The binder covered a surface of the target, a Rieske domain-containing protein, where short strands meet loops and small helices. The patch mixes acidic side chains with aliphatic ones and a tryptophan.

Target sequence: MTDREPTWLPAGSRADLAAEGALVVSGPRGAIAVFDTPEGPRALSDTCTHGQASLCEGWVEDGTVECPAHLAVFSLRTGQALSGPATEPATAYRVEVRGDTVGVLLDATGPEGAG

Starting antibody Fv: VH: EVQLVESGGGLVQPGGSLRLSCAASGFTFRSSRMNWVRQAPGKGLEWVGEILQGGSFHTTHYAESVKGRFTISRDDSKNSLYLQMNSLKTEDTAVYYCARFQRPKRYGGKILEPEDPWGQGTTVTVSS VL: DIVMTQTPLSLSVTPGQPASISCKSSQSLLYGYRRTYLNWVLQKPGQSPQRLIYEVSNRFSGVPDRFSGSGSGTDFTLKISRVEAEDVGVYYCMQDLGGYTFGQGTKLEIK

The two are predicted to dock like this:
Amino acid sequence: MTDREPTWLPAGSRADLAAEGALVVSGPRGAIAVFDTPEGPRALSDTCTHGQASLCEGWVEDGTVECPAHLAVFSLRTGQALSGPATEPATAYRVEVRGDTVGVLLDATGPEGAG
Amino acid sequence: EVQLVESGGGLVQPGGSLRLSCAASGFTFRSSRMNWVRQAPGKGLEWVGEILQGGSFHTTHYAESVKGRFTISRDDSKNSLYLQMNSLKTEDTAVYYCARFQRPKRYGGKILEPEDPWGQGTTVTVSS
Amino acid sequence: DIVMTQTPLSLSVTPGQPASISCKSSQSLLYGYRRTYLNWVLQKPGQSPQRLIYEVSNRFSGVPDRFSGSGSGTDFTLKISRVEAEDVGVYYCMQDLGGYTFGQGTKLEIK
Repeated sequence: MTDREPTWLPAGSRADLAAEGALVVSGPRGAIAVFDTPEGPRALSDTCTHGQASLCEGWVEDGTVECPAHLAVFSLRTGQALSGPATEPATAYRVEVRGDTVGVLLDATGPEGAG
Repeated sequence: EVQLVESGGGLVQPGGSLRLSCAASGFTFRSSRMNWVRQAPGKGLEWVGEILQGGSFHTTHYAESVKGRFTISRDDSKNSLYLQMNSLKTEDTAVYYCARFQRPKRYGGKILEPEDPWGQGTTVTVSS
Repeated sequence: DIVMTQTPLSLSVTPGQPASISCKSSQSLLYGYRRTYLNWVLQKPGQSPQRLIYEVSNRFSGVPDRFSGSGSGTDFTLKISRVEAEDVGVYYCMQDLGGYTFGQGTKLEIK
């Protein structure tokens, strides 16, 4: 019997994500933005690390998102700050689609999986 | 269908308080930045403030004319936006609208144009 | 905080003639050397406001091409090449760089 699994936090439907381009869901450490991208849904902490701006309103292009207030650019895959005034990464979350619902995996352990 | 419906307006004396509500439907409310805008009789539009999308805490910003007196809040589980108005002045007399304003987003080389839904407004009259 | 100033505050235009509305902001709306956060909004009589133009010059879907926006920095212009009866209403410039502040409005009427 398996135990402890990452918490799956639903963010919204696939249709809503496509229509809105991004969705926001409340996470235990703050808001999480889920972005529609050609390579699949991607999720980052929603708050730009340079300032108080919402990344879900940012400019998404070529696997990146640009903070709307300060032009800081983040990788959607890793959260790494790629340019601009921000130097600290945004937290990247894994996304898992279950049926028609897009969700974010919380508490996923890096190296494991627990056996 | 996208709808915003304001309620809670009325007649109040200077110094009084009033709480406005806005019920939202037809779009993903929890993911939307929401705004209050007012229009005094015979005057133009005046932005009152905004509340950003997000979960357990919601960043707000206010016009200087209302800062410290008005508080915007939201309840994403009820798709509802609120405006608490305290220390009301006669110059706060207006029709109050809730609205969604979002910047157009670029997505995969395409521009997603948000609809800018507005409510029909609720009238607040501050008179002695 | 960001003050938007429109001129003129009213226009009376013969149908088919051009119209021009100026808007000035108290600070540059160009942010990060990339985007300029200036919009034009129309409130037709008895209707809710609708956005016509975003980022200075980009028309929203369904907005006729007789509407055009131009400008940079702090100075902006909305032009209507040939005014039609359905264009009657109040036009606002609006910034969305910090909050959303509106100009005083320009009332357009048919003469």

All structures and binding outcomes described here were computed, and none was measured. Numbering is sequential along each chain shown. Binder residues carry H: for the heavy chain or L: for the light chain, and target residues have no prefix. Each mutant was compared with its parent, the best design up to that point. The first parent was the starting Fv, which could not be placed on the target with confidence.

Predicted binding after H:R33Y was reduced. The mutation exchanged a positive charge in CDR-H1 for an aromatic ring. Neither design had a reliable pose, so no contacts could explain the result, and the starting Fv remained the parent.

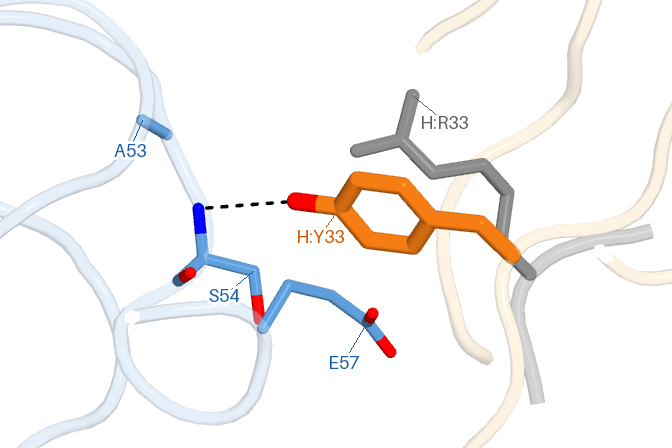
H:R33Y is shown with the old side chain in gray, the new one in orange, and target residues A53, S54 and E57 in blue. Each close-up shows one of several predicted models, with close polar atoms joined by dashes; the text follows the consensus of the predictions, so the two can differ.

The predicted consequence of H:Y107I was stronger binding. With tyrosine at this CDR-H3 position the pose had been uncertain, whereas isoleucine gave a defined complex and packed against V60. A compact, branched hydrocarbon may fit beside that valine better than a large phenolic ring. This mutant became the parent.

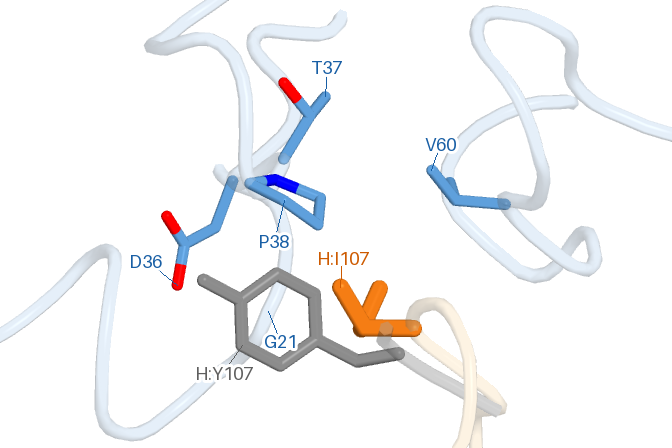
H:Y107I is shown with target residues G21, D36, P38 and V60.

The form carrying H:G108N and L:R35K was predicted to grip the target less tightly. In the parent, H:G108 in CDR-H3 made a backbone-to-backbone hydrogen bond with V60, while L:R35 in CDR-L1 lay against W59 and formed a salt bridge with E66. The mutant could not be placed reliably. Asparagine may have restricted a backbone shape open to glycine, or lysine, despite keeping the charge, may have been a poor substitute for arginine's flat guanidinium group. Neither mutation was kept.

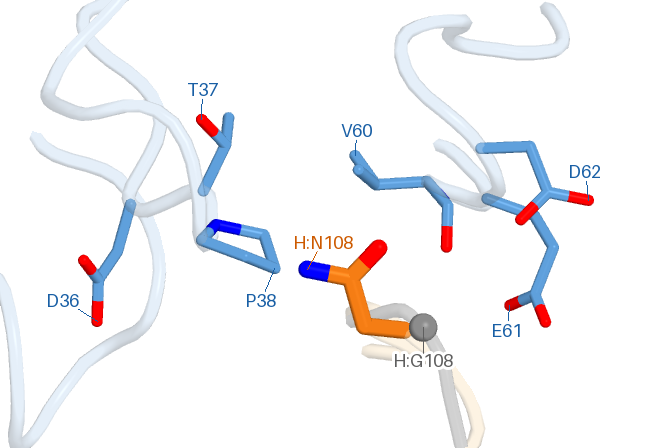
H:G108N is shown with target residues D36, P38, V60 and E61.

With H:R106L and L:R35V, modelled binding weakened sharply. Both arginines had rested against W59, and H:R106 in CDR-H3 also shared a backbone hydrogen bond with V60. No dependable pose remained. Aliphatic side chains can offer neither a cation to the tryptophan ring nor a salt bridge to E66, which may explain why the pair fared badly. The parent was retained.

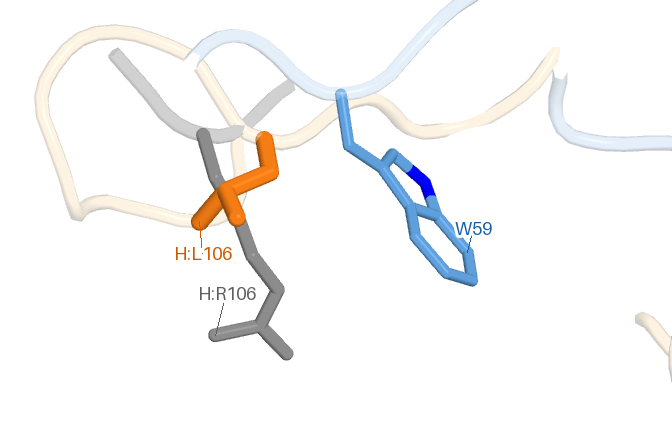
H:R106L is shown with target residue W59.

Predicted binding after H:R106K and L:R34T was greatly reduced. Like H:R106, L:R34 in CDR-L1 had contacted W59, and it made its own salt bridge with E66. The mutant's placement was uncertain. Threonine's lack of charge and reach is a plausible cause, although the lysine could also have contributed. Both mutations were dropped.

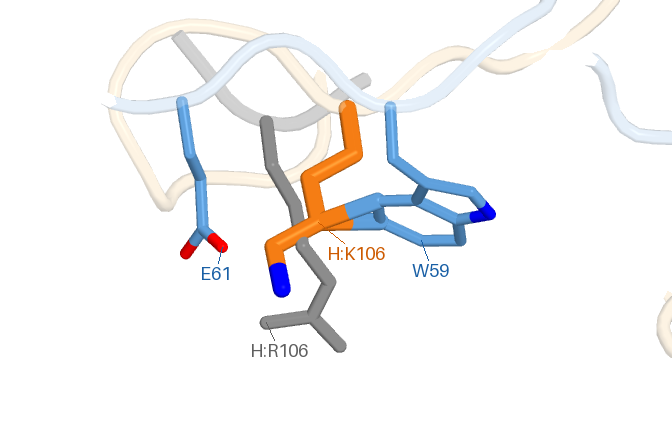
H:R106K is shown with target residues W59 and E61.

The computed consequence of H:G55Y with H:L112V was weaker binding. H:G55 in CDR-H2 had only grazed A31, and H:L112 in CDR-H3 had brushed the stretch from A18 to G21. The mutant had no trustworthy pose, and such faint contacts explain little, though a tyrosine might crowd a space left by glycine. The parent stayed in place.

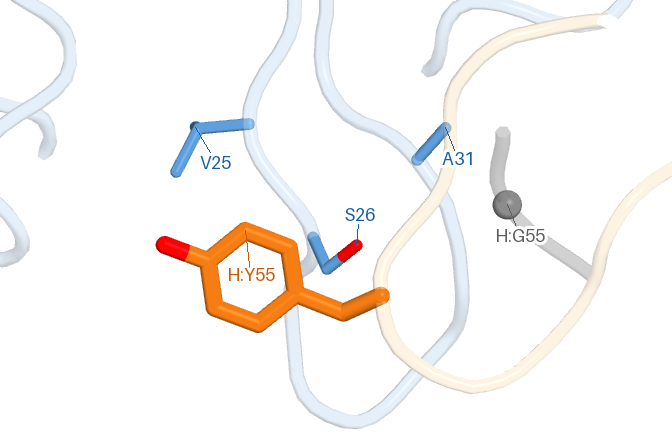
H:G55Y is overlaid on the parent's pose, with target residues V25, S26 and A31.

The H:S31T form was predicted to hold the target far less tightly. This CDR-H1 serine had nestled against L23 and V24 and hydrogen-bonded to the V24 backbone. Threonine keeps the hydroxyl and adds only a methyl group, yet the complex became uncertain. The likely reading is that the site had little room for a branch so near the target's main chain. Serine was kept.

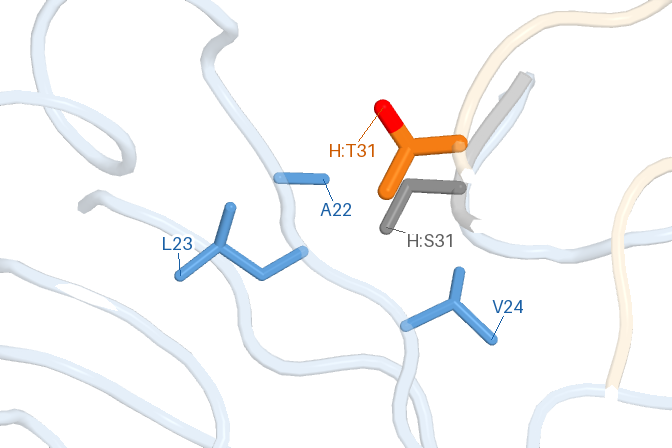
H:S31T is shown with target residues A22, L23 and V24.

With L:G32S, predicted binding weakened. The CDR-L1 glycine had made only glancing contact with L71, and the mutant lacked a settled pose. That contact does not account for the loss, which may instead reflect a loop shape that favors glycine. The mutation was discarded.

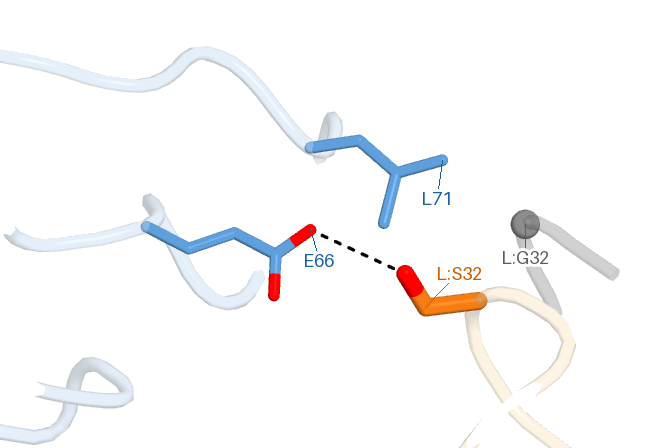
L:G32S is shown with target residues E66 and L71.

Modelled binding after H:I107L and H:L112S was much reduced. H:I107 had packed against V60, while H:L112 had skimmed A18 through G21, and the mutant could not be positioned with confidence. Leucine has the volume of isoleucine but branches farther from the backbone, so shape may have mattered beside V60. Equally, a polar serine may have unsettled CDR-H3. The parent was unchanged.

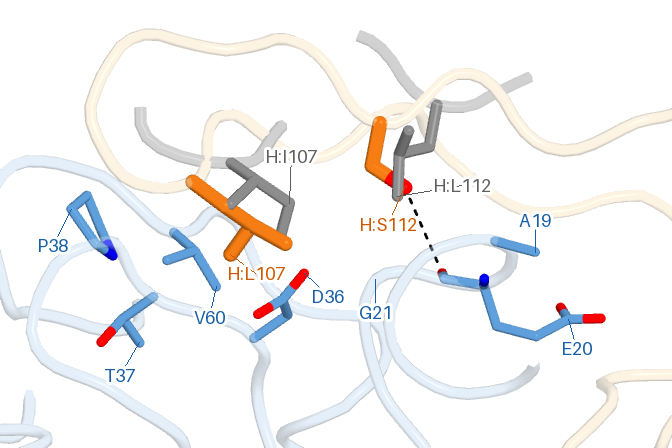
H:I107L and H:L112S are shown with target residues A19, E20, G21 and V60.

The predicted consequence of H:S31R with H:K105T was weaker binding. Both original residues had hydrogen-bonded to the target's main chain, H:S31 at V24 and H:K105, in CDR-H3, at E20. No reliable complex emerged for the mutant. Arginine may have been too bulky for the first site, or threonine too short for the second. Neither was carried forward.

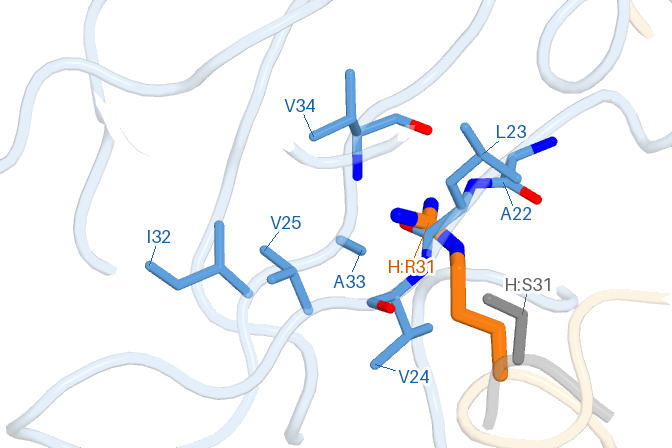
H:S31R is overlaid on the parent's pose, with target residues A22 through V25 and I32 through V34.

The form carrying H:G54V and H:S56L was predicted to grip the target more tightly. In CDR-H2, H:G54 had scarcely reached V24 and A31, and H:S56 had made no consistent contact. Now valine packed against V24, and leucine against A53 and S54. Elsewhere, H:T28 gained a backbone hydrogen bond to E20, while H:Q53 lost its packing with V24 and C56, and L:Y31 lost its packing with H70. The added hydrophobic contact probably outweighed those losses, although neither mutation could be credited alone. Both entered the parent.

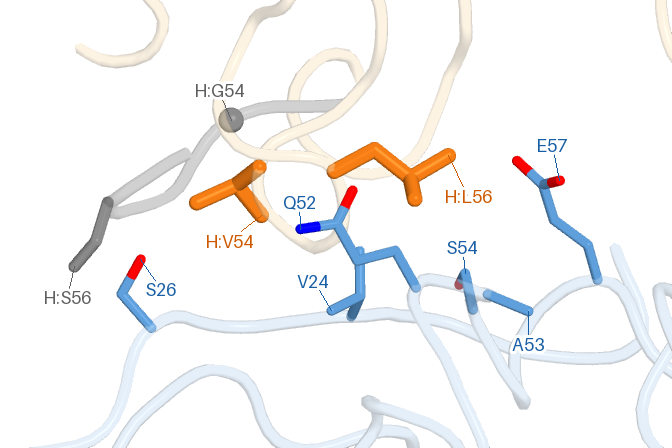
H:G54V and H:S56L are shown with the previous binder overlaid on the new pose, beside target residues V24, S26, A53 and S54.

With H:K105A, computed binding fell steeply. In this parent the lysine hydrogen-bonded to the backbones of both E20 and C56, linking two separate stretches of the target. The alanine mutant had no well-defined pose. A methyl group cannot reach or donate to backbone carbonyls, so loss of that link is the likely cause. Lysine stayed.

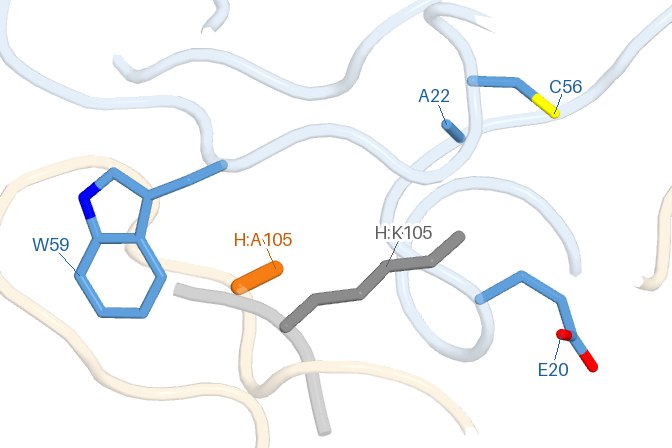
H:K105A is shown with target residues E20, A22, C56 and W59.

Predicted binding after H:R33L and H:I107F was greatly reduced. H:R33 had formed a salt bridge with E57, and H:I107 lay against G21 in this parent. The mutant's pose was unresolved. Leucine removed the charge, and phenylalanine restored a ring where tyrosine had fared worse than isoleucine. Either could have done the damage, and both were dropped.

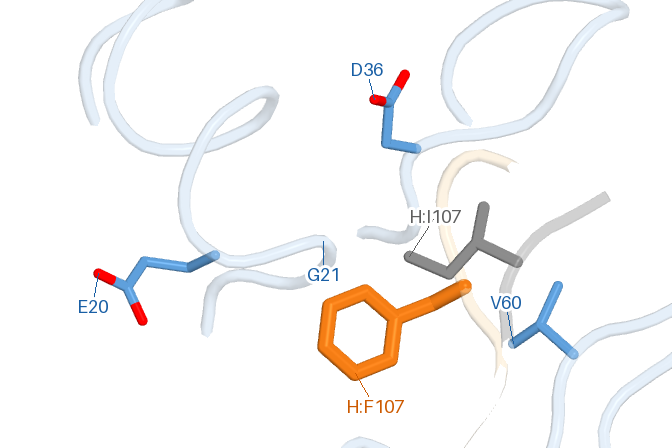
H:I107F is shown with target residues E20, G21, D36 and V60.

The modelled consequence of H:Q53H was stronger binding. The CDR-H2 glutamine had hydrogen-bonded to S54 and E57. Histidine kept both bonds and added packing against V24, while H:T28 gained packing against E20. The imidazole ring seems to have suited a spot with polar partners and a hydrophobic neighbor. This mutant became the parent.

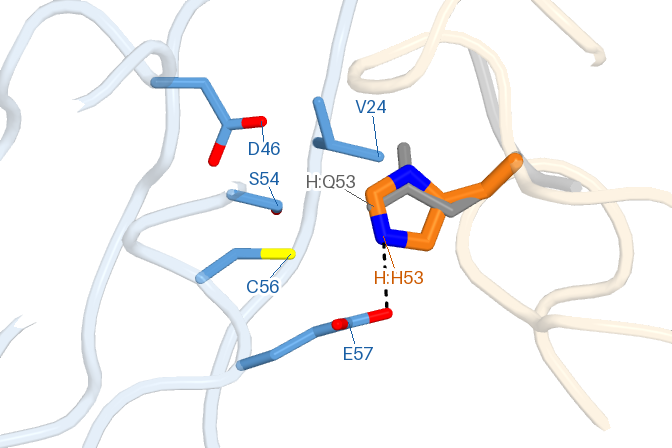
H:Q53H is shown with target residues V24, S54, C56 and E57.

The form carrying H:T28A and L:T36S was predicted to hold the target more tightly. H:T28 in CDR-H1 had contacted E20 and L23 and made a backbone hydrogen bond to E20. Alanine instead sat against D16 and E20, without that bond. In CDR-L1, neither L:T36 nor L:S36 touched the target consistently. The smaller alanine may have let its loop settle nearer D16, but the contacts do not clearly explain the gain, and an indirect effect of L:T36S remains possible. Both mutations were kept.

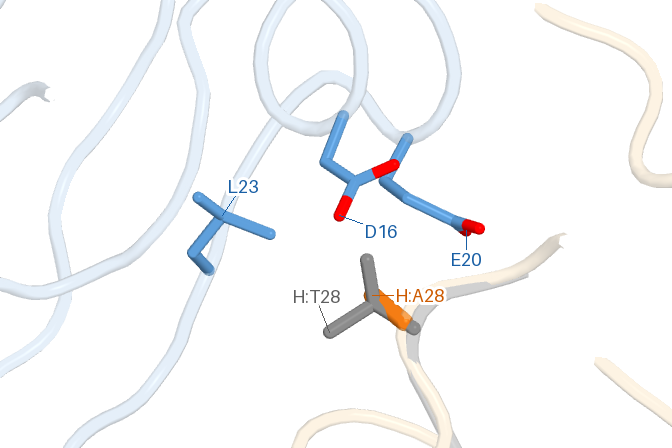
H:T28A is shown with target residues D16, E20 and L23.

That mutant was the best design overall, combining H:T28A, H:Q53H, H:G54V, H:S56L, H:Y107I and L:T36S. It had a confidently modelled interface and was predicted to bind far better than the starting Fv.

Final sequence: VH: EVQLVESGGGLVQPGGSLRLSCAASGFAFRSSRMNWVRQAPGKGLEWVGEILHVGLFHTTHYAESVKGRFTISRDDSKNSLYLQMNSLKTEDTAVYYCARFQRPKRIGGKILEPEDPWGQGTTVTVSS VL: DIVMTQTPLSLSVTPGQPASISCKSSQSLLYGYRRSYLNWVLQKPGQSPQRLIYEVSNRFSGVPDRFSGSGSGTDFTLKISRVEAEDVGVYYCMQDLGGYTFGQGTKLEIK

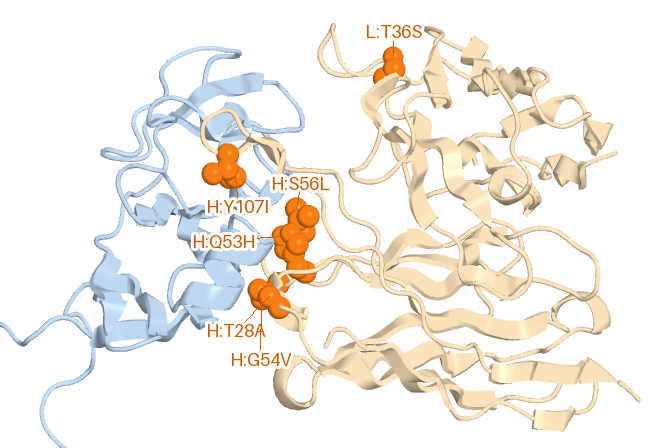
The final complex is shown with the target in pale blue, the binder in pale orange, and side chains that differ from the start as orange spheres.

The predictions favored a binder that met the target's glutamates with arginines: H:R100 at E20, H:R33 at E57, and L:R34 and L:R35 at E66, with H:R106 and L:R35 lying against W59. They also favored hydrogen bonds to the target's backbone, from a small serine at H:S31 to V24, from a long lysine at H:K105 to E20 and C56, and from the main chain of H:R106 and H:G108 to V60. H:R30 bonded to the backbone at A11 and V24, and L:Y31 at A69, although these two residues, like H:R100, were never varied.

Around those polar contacts, the preferred packing came from branched aliphatic side chains: H:I107 against G21 and V60, H:V54 against V24 through S26, and H:L56 against A53 and S54. H:H53 combined packing on V24 with hydrogen bonds to S54 and E57. The changes most clearly disfavored, each isolated by a single mutation, were adding a branch at H:S31, truncating H:K105, replacing L:G32 with serine, and having tyrosine in place of H:R33 or H:I107. On the less direct evidence of paired mutations, the predictions also favored leaving H:G55, H:G108, H:L112 and the arginines around W59 and E66 intact.